Interviewer: The target is a Rieske 2Fe-2S domain-containing protein from Alphaproteobacteria.

Its sequence is: MAVWIEACGTEDIGAEEVIRFDHDGRTFIIARDHENHFYCSDGLCTHEEIHLSGGLVVENTIECPKHSSIFNLSTGEVETPPACEDLRTYPTRTEKGRVFVEV

The starting minibinder is: GRYTEREYRRDLAAVVREFLEAFRAVVARRGSLTPELWERYQRGRRIIKDEFLRGYERGRPVERFDLARVVRLLQ

Designer: All structures and effects on binding here are computed predictions rather than measurements.

Interviewer: The first candidate is V16R. The binder's Val16, in helix 1, rests against the target's Leu56 and Val58. What happens?

Designer: The substitution is computed to be strongly unfavorable, and the binder can no longer be placed reliably. A long, charged side chain probably fits poorly against this nonpolar patch of strand. The starting sequence remains the working design.

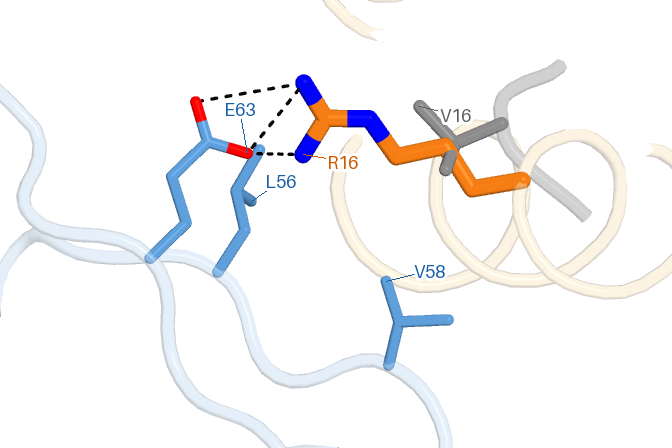
V16R is shown beside the target's Leu56, Val58 and Glu63, with the old side chain gray, the new one orange and target residues blue. Here and below, any dashes link polar atoms that lie close in one sampled model; the description keeps to bonds found in a majority of the models.

Interviewer: What about R10L? In the same binder helix, Arg10 only grazes the target's Glu17.

Designer: That is computed to be unfavorable, so Arg10 stays. No dependable complex emerges. Such a marginal contact hardly explains the result, though losing positive charge near an acidic surface may contribute.

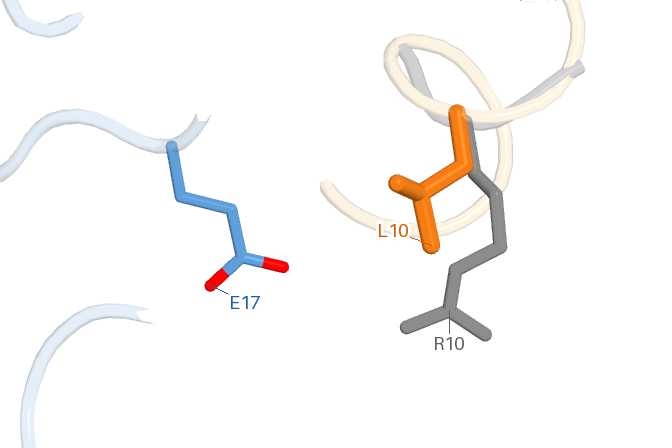
R10L is shown with the target's Glu17.

Interviewer: Further along helix 1, Arg24 forms a salt bridge with the target's Glu59, in a loop. How does R24H fare?

Designer: It is computed to be unfavorable and is dropped. The binder's placement becomes uncertain. Histidine is shorter and mostly neutral, so it likely cannot reproduce arginine's pairing with the carboxylate.

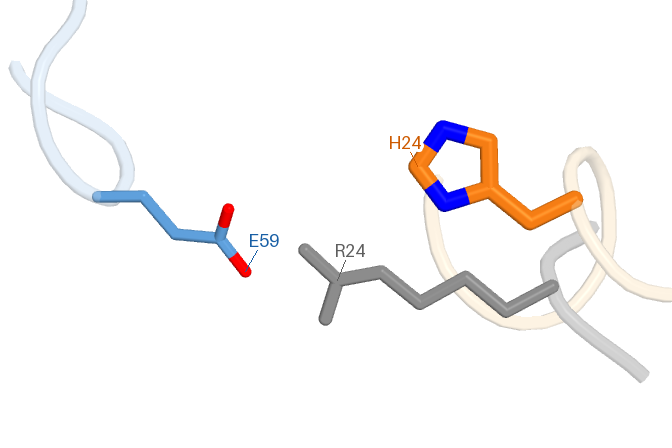
R24H appears alongside the target's Glu59.

Interviewer: E5H changes the binder's Glu5, early in helix 1, which has no consistent partner on the target. What does that do?

Designer: The effect is computed to be about neutral. His5 does touch the target's Gly54, but that contact apparently adds little, and the working design keeps Glu5.

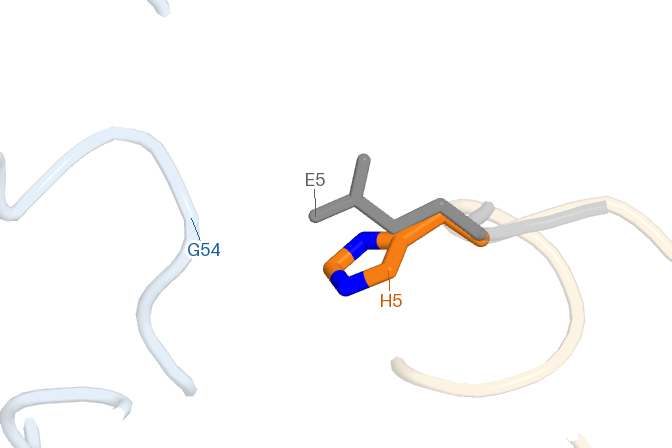
E5H is drawn with the target's Gly54.

Interviewer: In L20N, the residue replaced is Leu20 of helix 1, which just brushes the target's Val58 and Glu59. What is the result?

Designer: This candidate is computed to be favorable and becomes the working design. Asn20 hydrogen-bonds to the target's Glu59, suggesting that a small polar group suits this spot. Elsewhere, the binder's Arg9 gains a hydrogen bond to the target's Ser53 backbone, while its Arg17 and Arg45 settle against the target's Glu59 and Ile70, respectively. The binder's Lys49 loses its hydrogen bond to the target's Pro65 backbone. The benefit may partly reflect this wider adjustment.

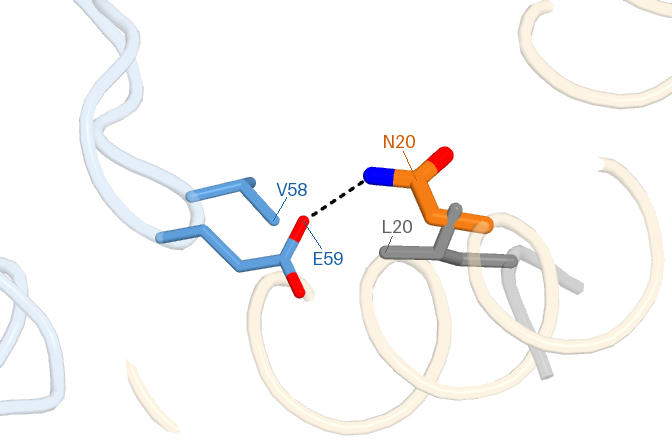
L20N is shown with the target's Val58 and Glu59.

Interviewer: Besides leaning on the target's Glu59, Arg17 in helix 1 forms a salt bridge with the target's Glu16. What does R17N do?

Designer: It is computed to be strongly unfavorable against the new working design, and no clear binding arrangement remains. Asparagine probably lacks both the charge for that bridge and the length to reach both glutamates.

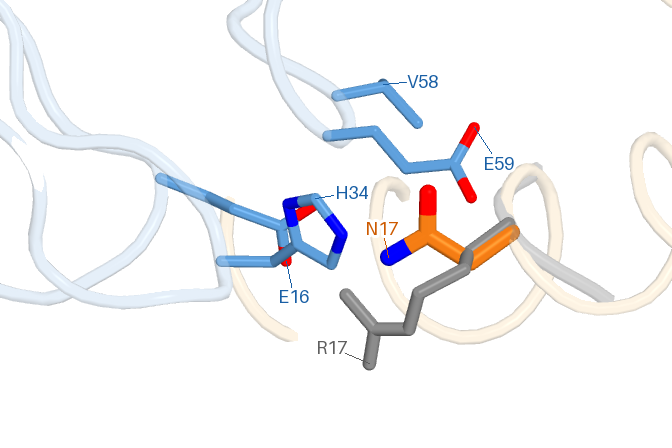
R17N is overlaid on the earlier design's pose, with the target's Glu16, His34, Val58 and Glu59.

Interviewer: And R17G, at that same binder arginine touching the target's Glu16 and Glu59?

Designer: Glycine, too, is computed to be strongly unfavorable, so Arg17 is kept. The model cannot settle on a complex. With no side chain, glycine offers nothing to replace those contacts, and its flexibility may also weaken the helix.

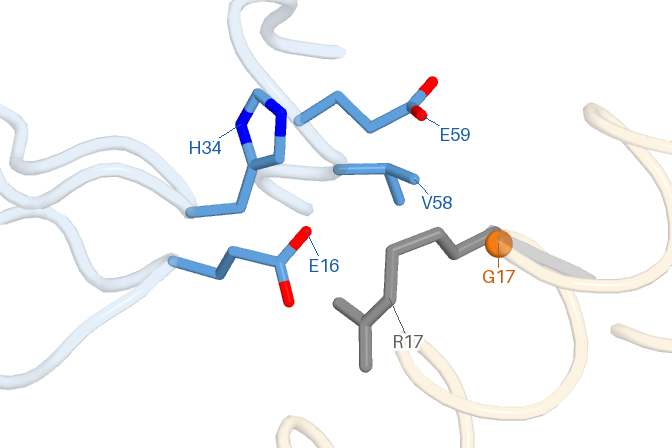
R17G is superimposed on the earlier design's pose, near the target's Glu16, His34, Val58 and Glu59.

Interviewer: N20Y replaces the binder's Asn20, which hydrogen-bonds to the target's Glu59. How does it compare?

Designer: The change is computed to be highly unfavorable, leaving the binder without a trustworthy position. Tyrosine can donate a hydrogen bond, but its bulky ring would put the donor much farther out. Since asparagine also outperforms leucine, I infer a preference for something both compact and polar. Asn20 stays.

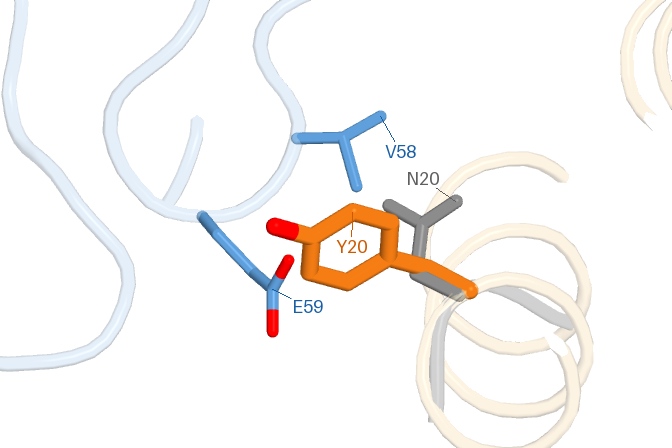
N20Y is laid over the earlier design's pose, beside the target's Val58 and Glu59.

Interviewer: Arg9, in helix 1, hydrogen-bonds to the backbone of the target's Ser53 and Gly54 and lies against that glycine. What comes of R9S?

Designer: Serine is computed to be strongly unfavorable and is not adopted. The interface is too uncertain to describe, but serine is plausibly too short to reach those backbone carbonyls, and it has no positive charge to attract them.

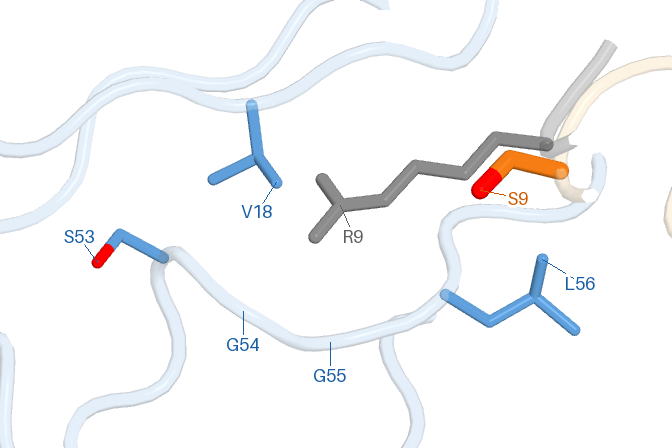
R9S is shown with the target's Val18 and Ser53 through Leu56.

Interviewer: Over in helix 2, the binder's Arg45 makes a salt bridge with the target's Glu63 and contacts its Ile70. What about R45N?

Designer: That substitution is computed to be strongly unfavorable, with no convincing fit to the target. A short, neutral amide presumably gives up both the charge pairing and the reach to these strand residues. The working design retains Arg45.

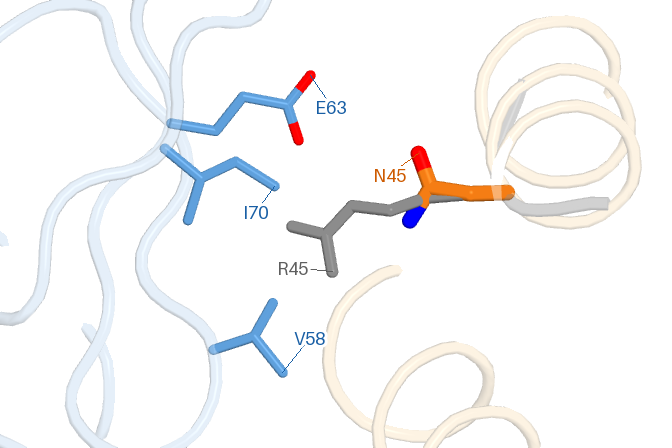
R45N is overlaid on the earlier design's pose, with the target's Val58, Glu63 and Ile70.

Interviewer: R24K puts lysine where the binder's Arg24 pairs with the target's Glu59. How does that turn out?

Designer: It is computed to be strongly unfavorable and is set aside. Lys24 keeps the salt bridge, yet the binder's Arg17 and Asn20 lose their contacts with that glutamate, and its Arg45 comes away from the target's Ile70. Charge alone seems insufficient here. Arginine's broad, flat guanidinium group may hold a geometry that supports the neighboring interactions.

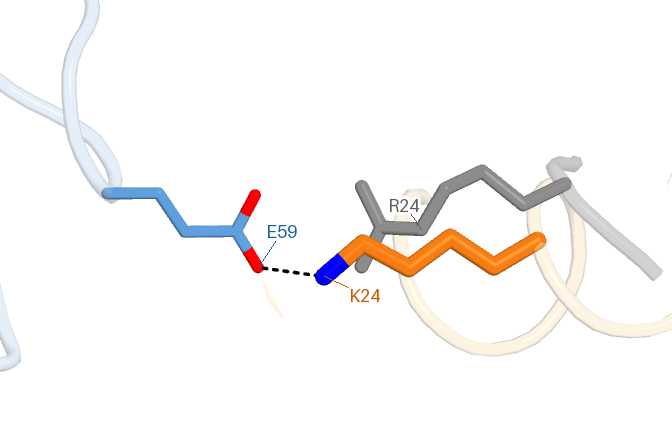
R24K is drawn beside the target's Glu59.

Interviewer: R9Q returns to the binder's Arg9 and its hydrogen bonds to the target's Ser53 and Gly54 backbone. What is predicted?

Designer: Glutamine is computed to be highly unfavorable, so the working design is unchanged. Where the binder sits becomes unclear. Glutamine is longer than serine and can donate hydrogen bonds, so their shared result suggests a need for positive charge, still greater reach, or both.

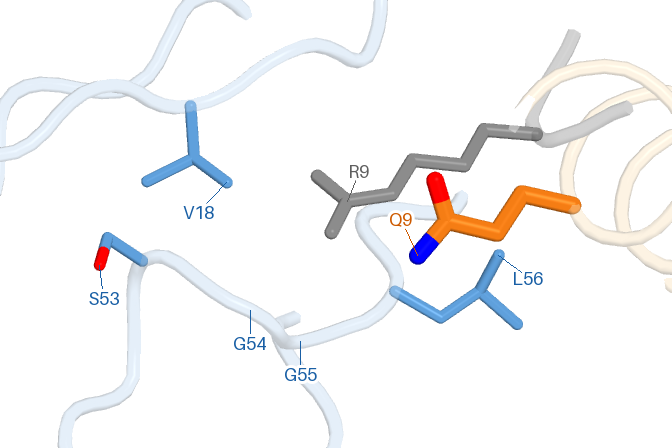
R9Q appears with the target's Val18 and Ser53 through Leu56.

Interviewer: What happens with R24D, again replacing the binder arginine that bridges to the target's Glu59?

Designer: This one is computed to be strongly unfavorable and yields no reliable complex. Aspartate would bring negative charge toward a glutamate, likely turning attraction into repulsion. Arg24 remains.

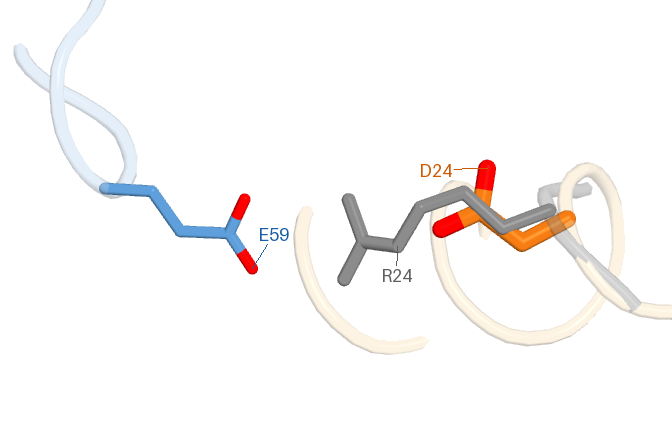
R24D is shown near the target's Glu59.

Interviewer: R17F puts phenylalanine in place of the binder's Arg17, which pairs with the target's Glu16 and lies along its Glu59. How does it do?

Designer: The candidate is computed to be strongly unfavorable and is discarded. Its orientation on the target is unresolved. An aromatic ring supplies bulk but cannot form a salt bridge. Together with asparagine and glycine, this points to a need for a long, positive side chain between these acidic residues.

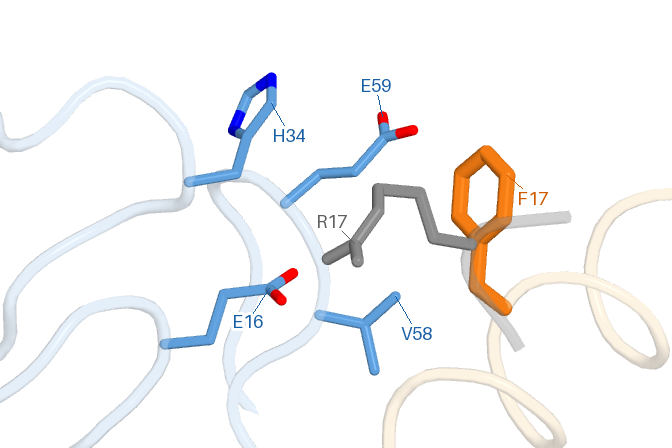
R17F is drawn with the target's Glu16, His34, Val58 and Glu59.

Interviewer: Near the start of helix 1, Arg6 sits against the target's Glu17 and forms a salt bridge with it. What does R6V give?

Designer: Valine is computed to be unfavorable, so Arg6 stays. Val6 makes no lasting contact, and the binder's Arg9 also loses its hold on the target's Ser53 and Gly54. The salt bridge may therefore help position this whole end of the helix.

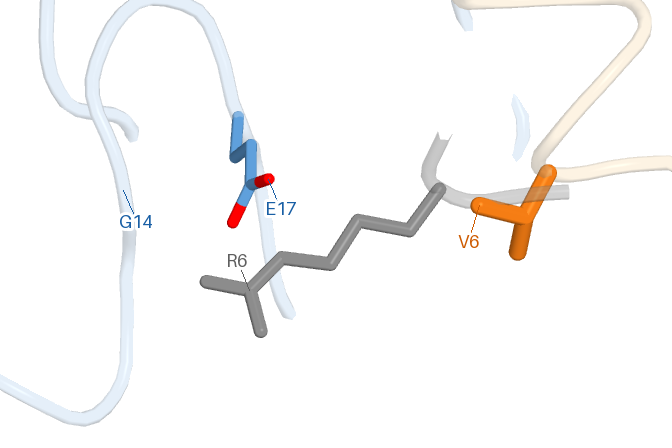
R6V is shown with the target's Gly14 and Glu17.

Interviewer: R9K puts lysine in place of the binder's Arg9, with its backbone contacts at the target's Ser53 and Gly54. What follows?

Designer: It is computed to be strongly favorable and joins L20N in the working design. Lys9 hydrogen-bonds to the backbone of the target's Ser53, Gly54 and Gly55, and nestles against its Leu56. Lysine keeps the charge and reach that serine and glutamine lack, and its compact ammonium tip probably fits among those carbonyls better than arginine's wider end.

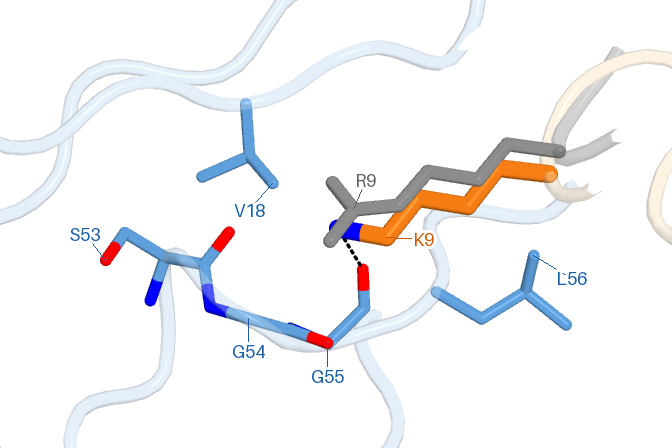
R9K is drawn with the target's Val18 and Ser53 through Leu56.

Interviewer: In this working design, the binder's Val16 touches the target's Val58. How about V16L?

Designer: Leucine is computed to be favorable and is carried forward. Leu16 still meets the target's Val58, while the binder's Arg45 loses contact with the target's Ile70, so the contacts alone do not explain the gain. Unlike arginine, leucine keeps the position nonpolar, and it may fill the space or support the helix better than valine.

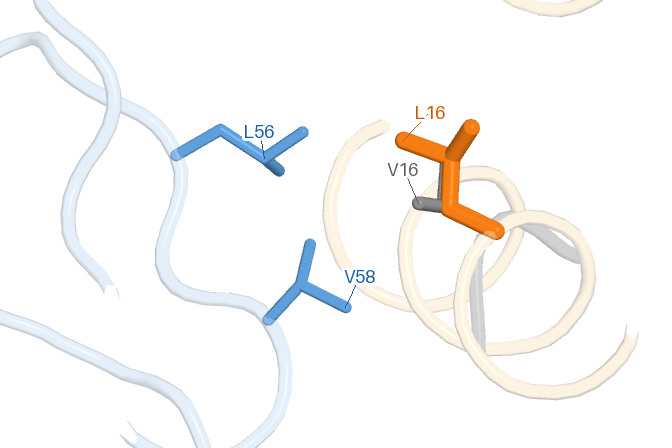
V16L appears beside the target's Leu56 and Val58.

Interviewer: The binder's Lys9 now hydrogen-bonds to the target's Gly54 and Gly55 backbone and rests on its Leu56. What does K9I do?

Designer: Isoleucine is computed to be strongly unfavorable, and Lys9 is retained. No well-defined complex is predicted. Although isoleucine could in principle lie against a leucine, its side chain cannot donate hydrogen bonds, which suggests that the charged tip matters more here than nonpolar contact.

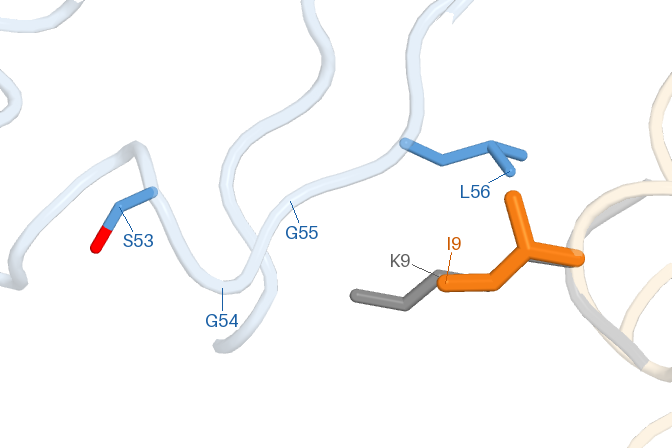
K9I is superimposed on the earlier design's pose, with the target's Ser53 through Leu56.

Interviewer: Which design comes out best overall?

Designer: The one carrying L20N, R9K and V16L. It is computed to be strongly favorable relative to the start, and its interface is predicted with confidence.

Its sequence is: GRYTEREYKRDLAAVLREFNEAFRAVVARRGSLTPELWERYQRGRRIIKDEFLRGYERGRPVERFDLARVVRLLQ

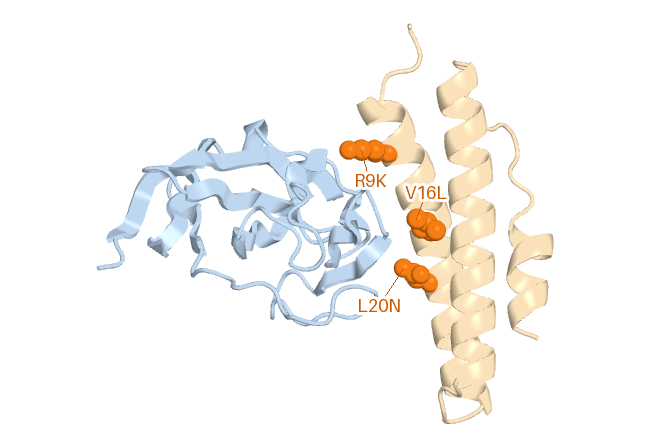
The whole final complex shows the target in pale blue and the binder in pale orange, with the side chains from R9K, V16L and L20N as orange spheres.

Interviewer: What does this target want from a binder?

Designer: The predictions favor a small nonpolar center surrounded by long, positive side chains, mostly on helix 1. The binder's Leu12 and Leu16 cover the target's Leu56 and Val58, while its Lys9 reaches the target's Gly54 and Gly55 backbone. Arginines at binder positions 6, 17 and 24 pair with the target's Glu17, Glu16 and Glu59, respectively, and a compact Asn20 adds a hydrogen bond to that last glutamate.

On helix 2, Arg45 pairs with the target's Glu63. The binder's Lys49 also engages the target's Glu63 and Ser68, and its Trp38 touches the target's Thr80, although no substitution tests binder positions 12, 38 or 49.

The predictions argue against removing positive charge at binder positions 6, 9, 10, 17, 24 or 45, putting arginine at 16, or placing a bulky ring at 20. They also distinguish between side chains of equal charge, favoring lysine at 9, facing backbone carbonyls, and arginine at 24, facing a glutamate shared with neighboring binder residues.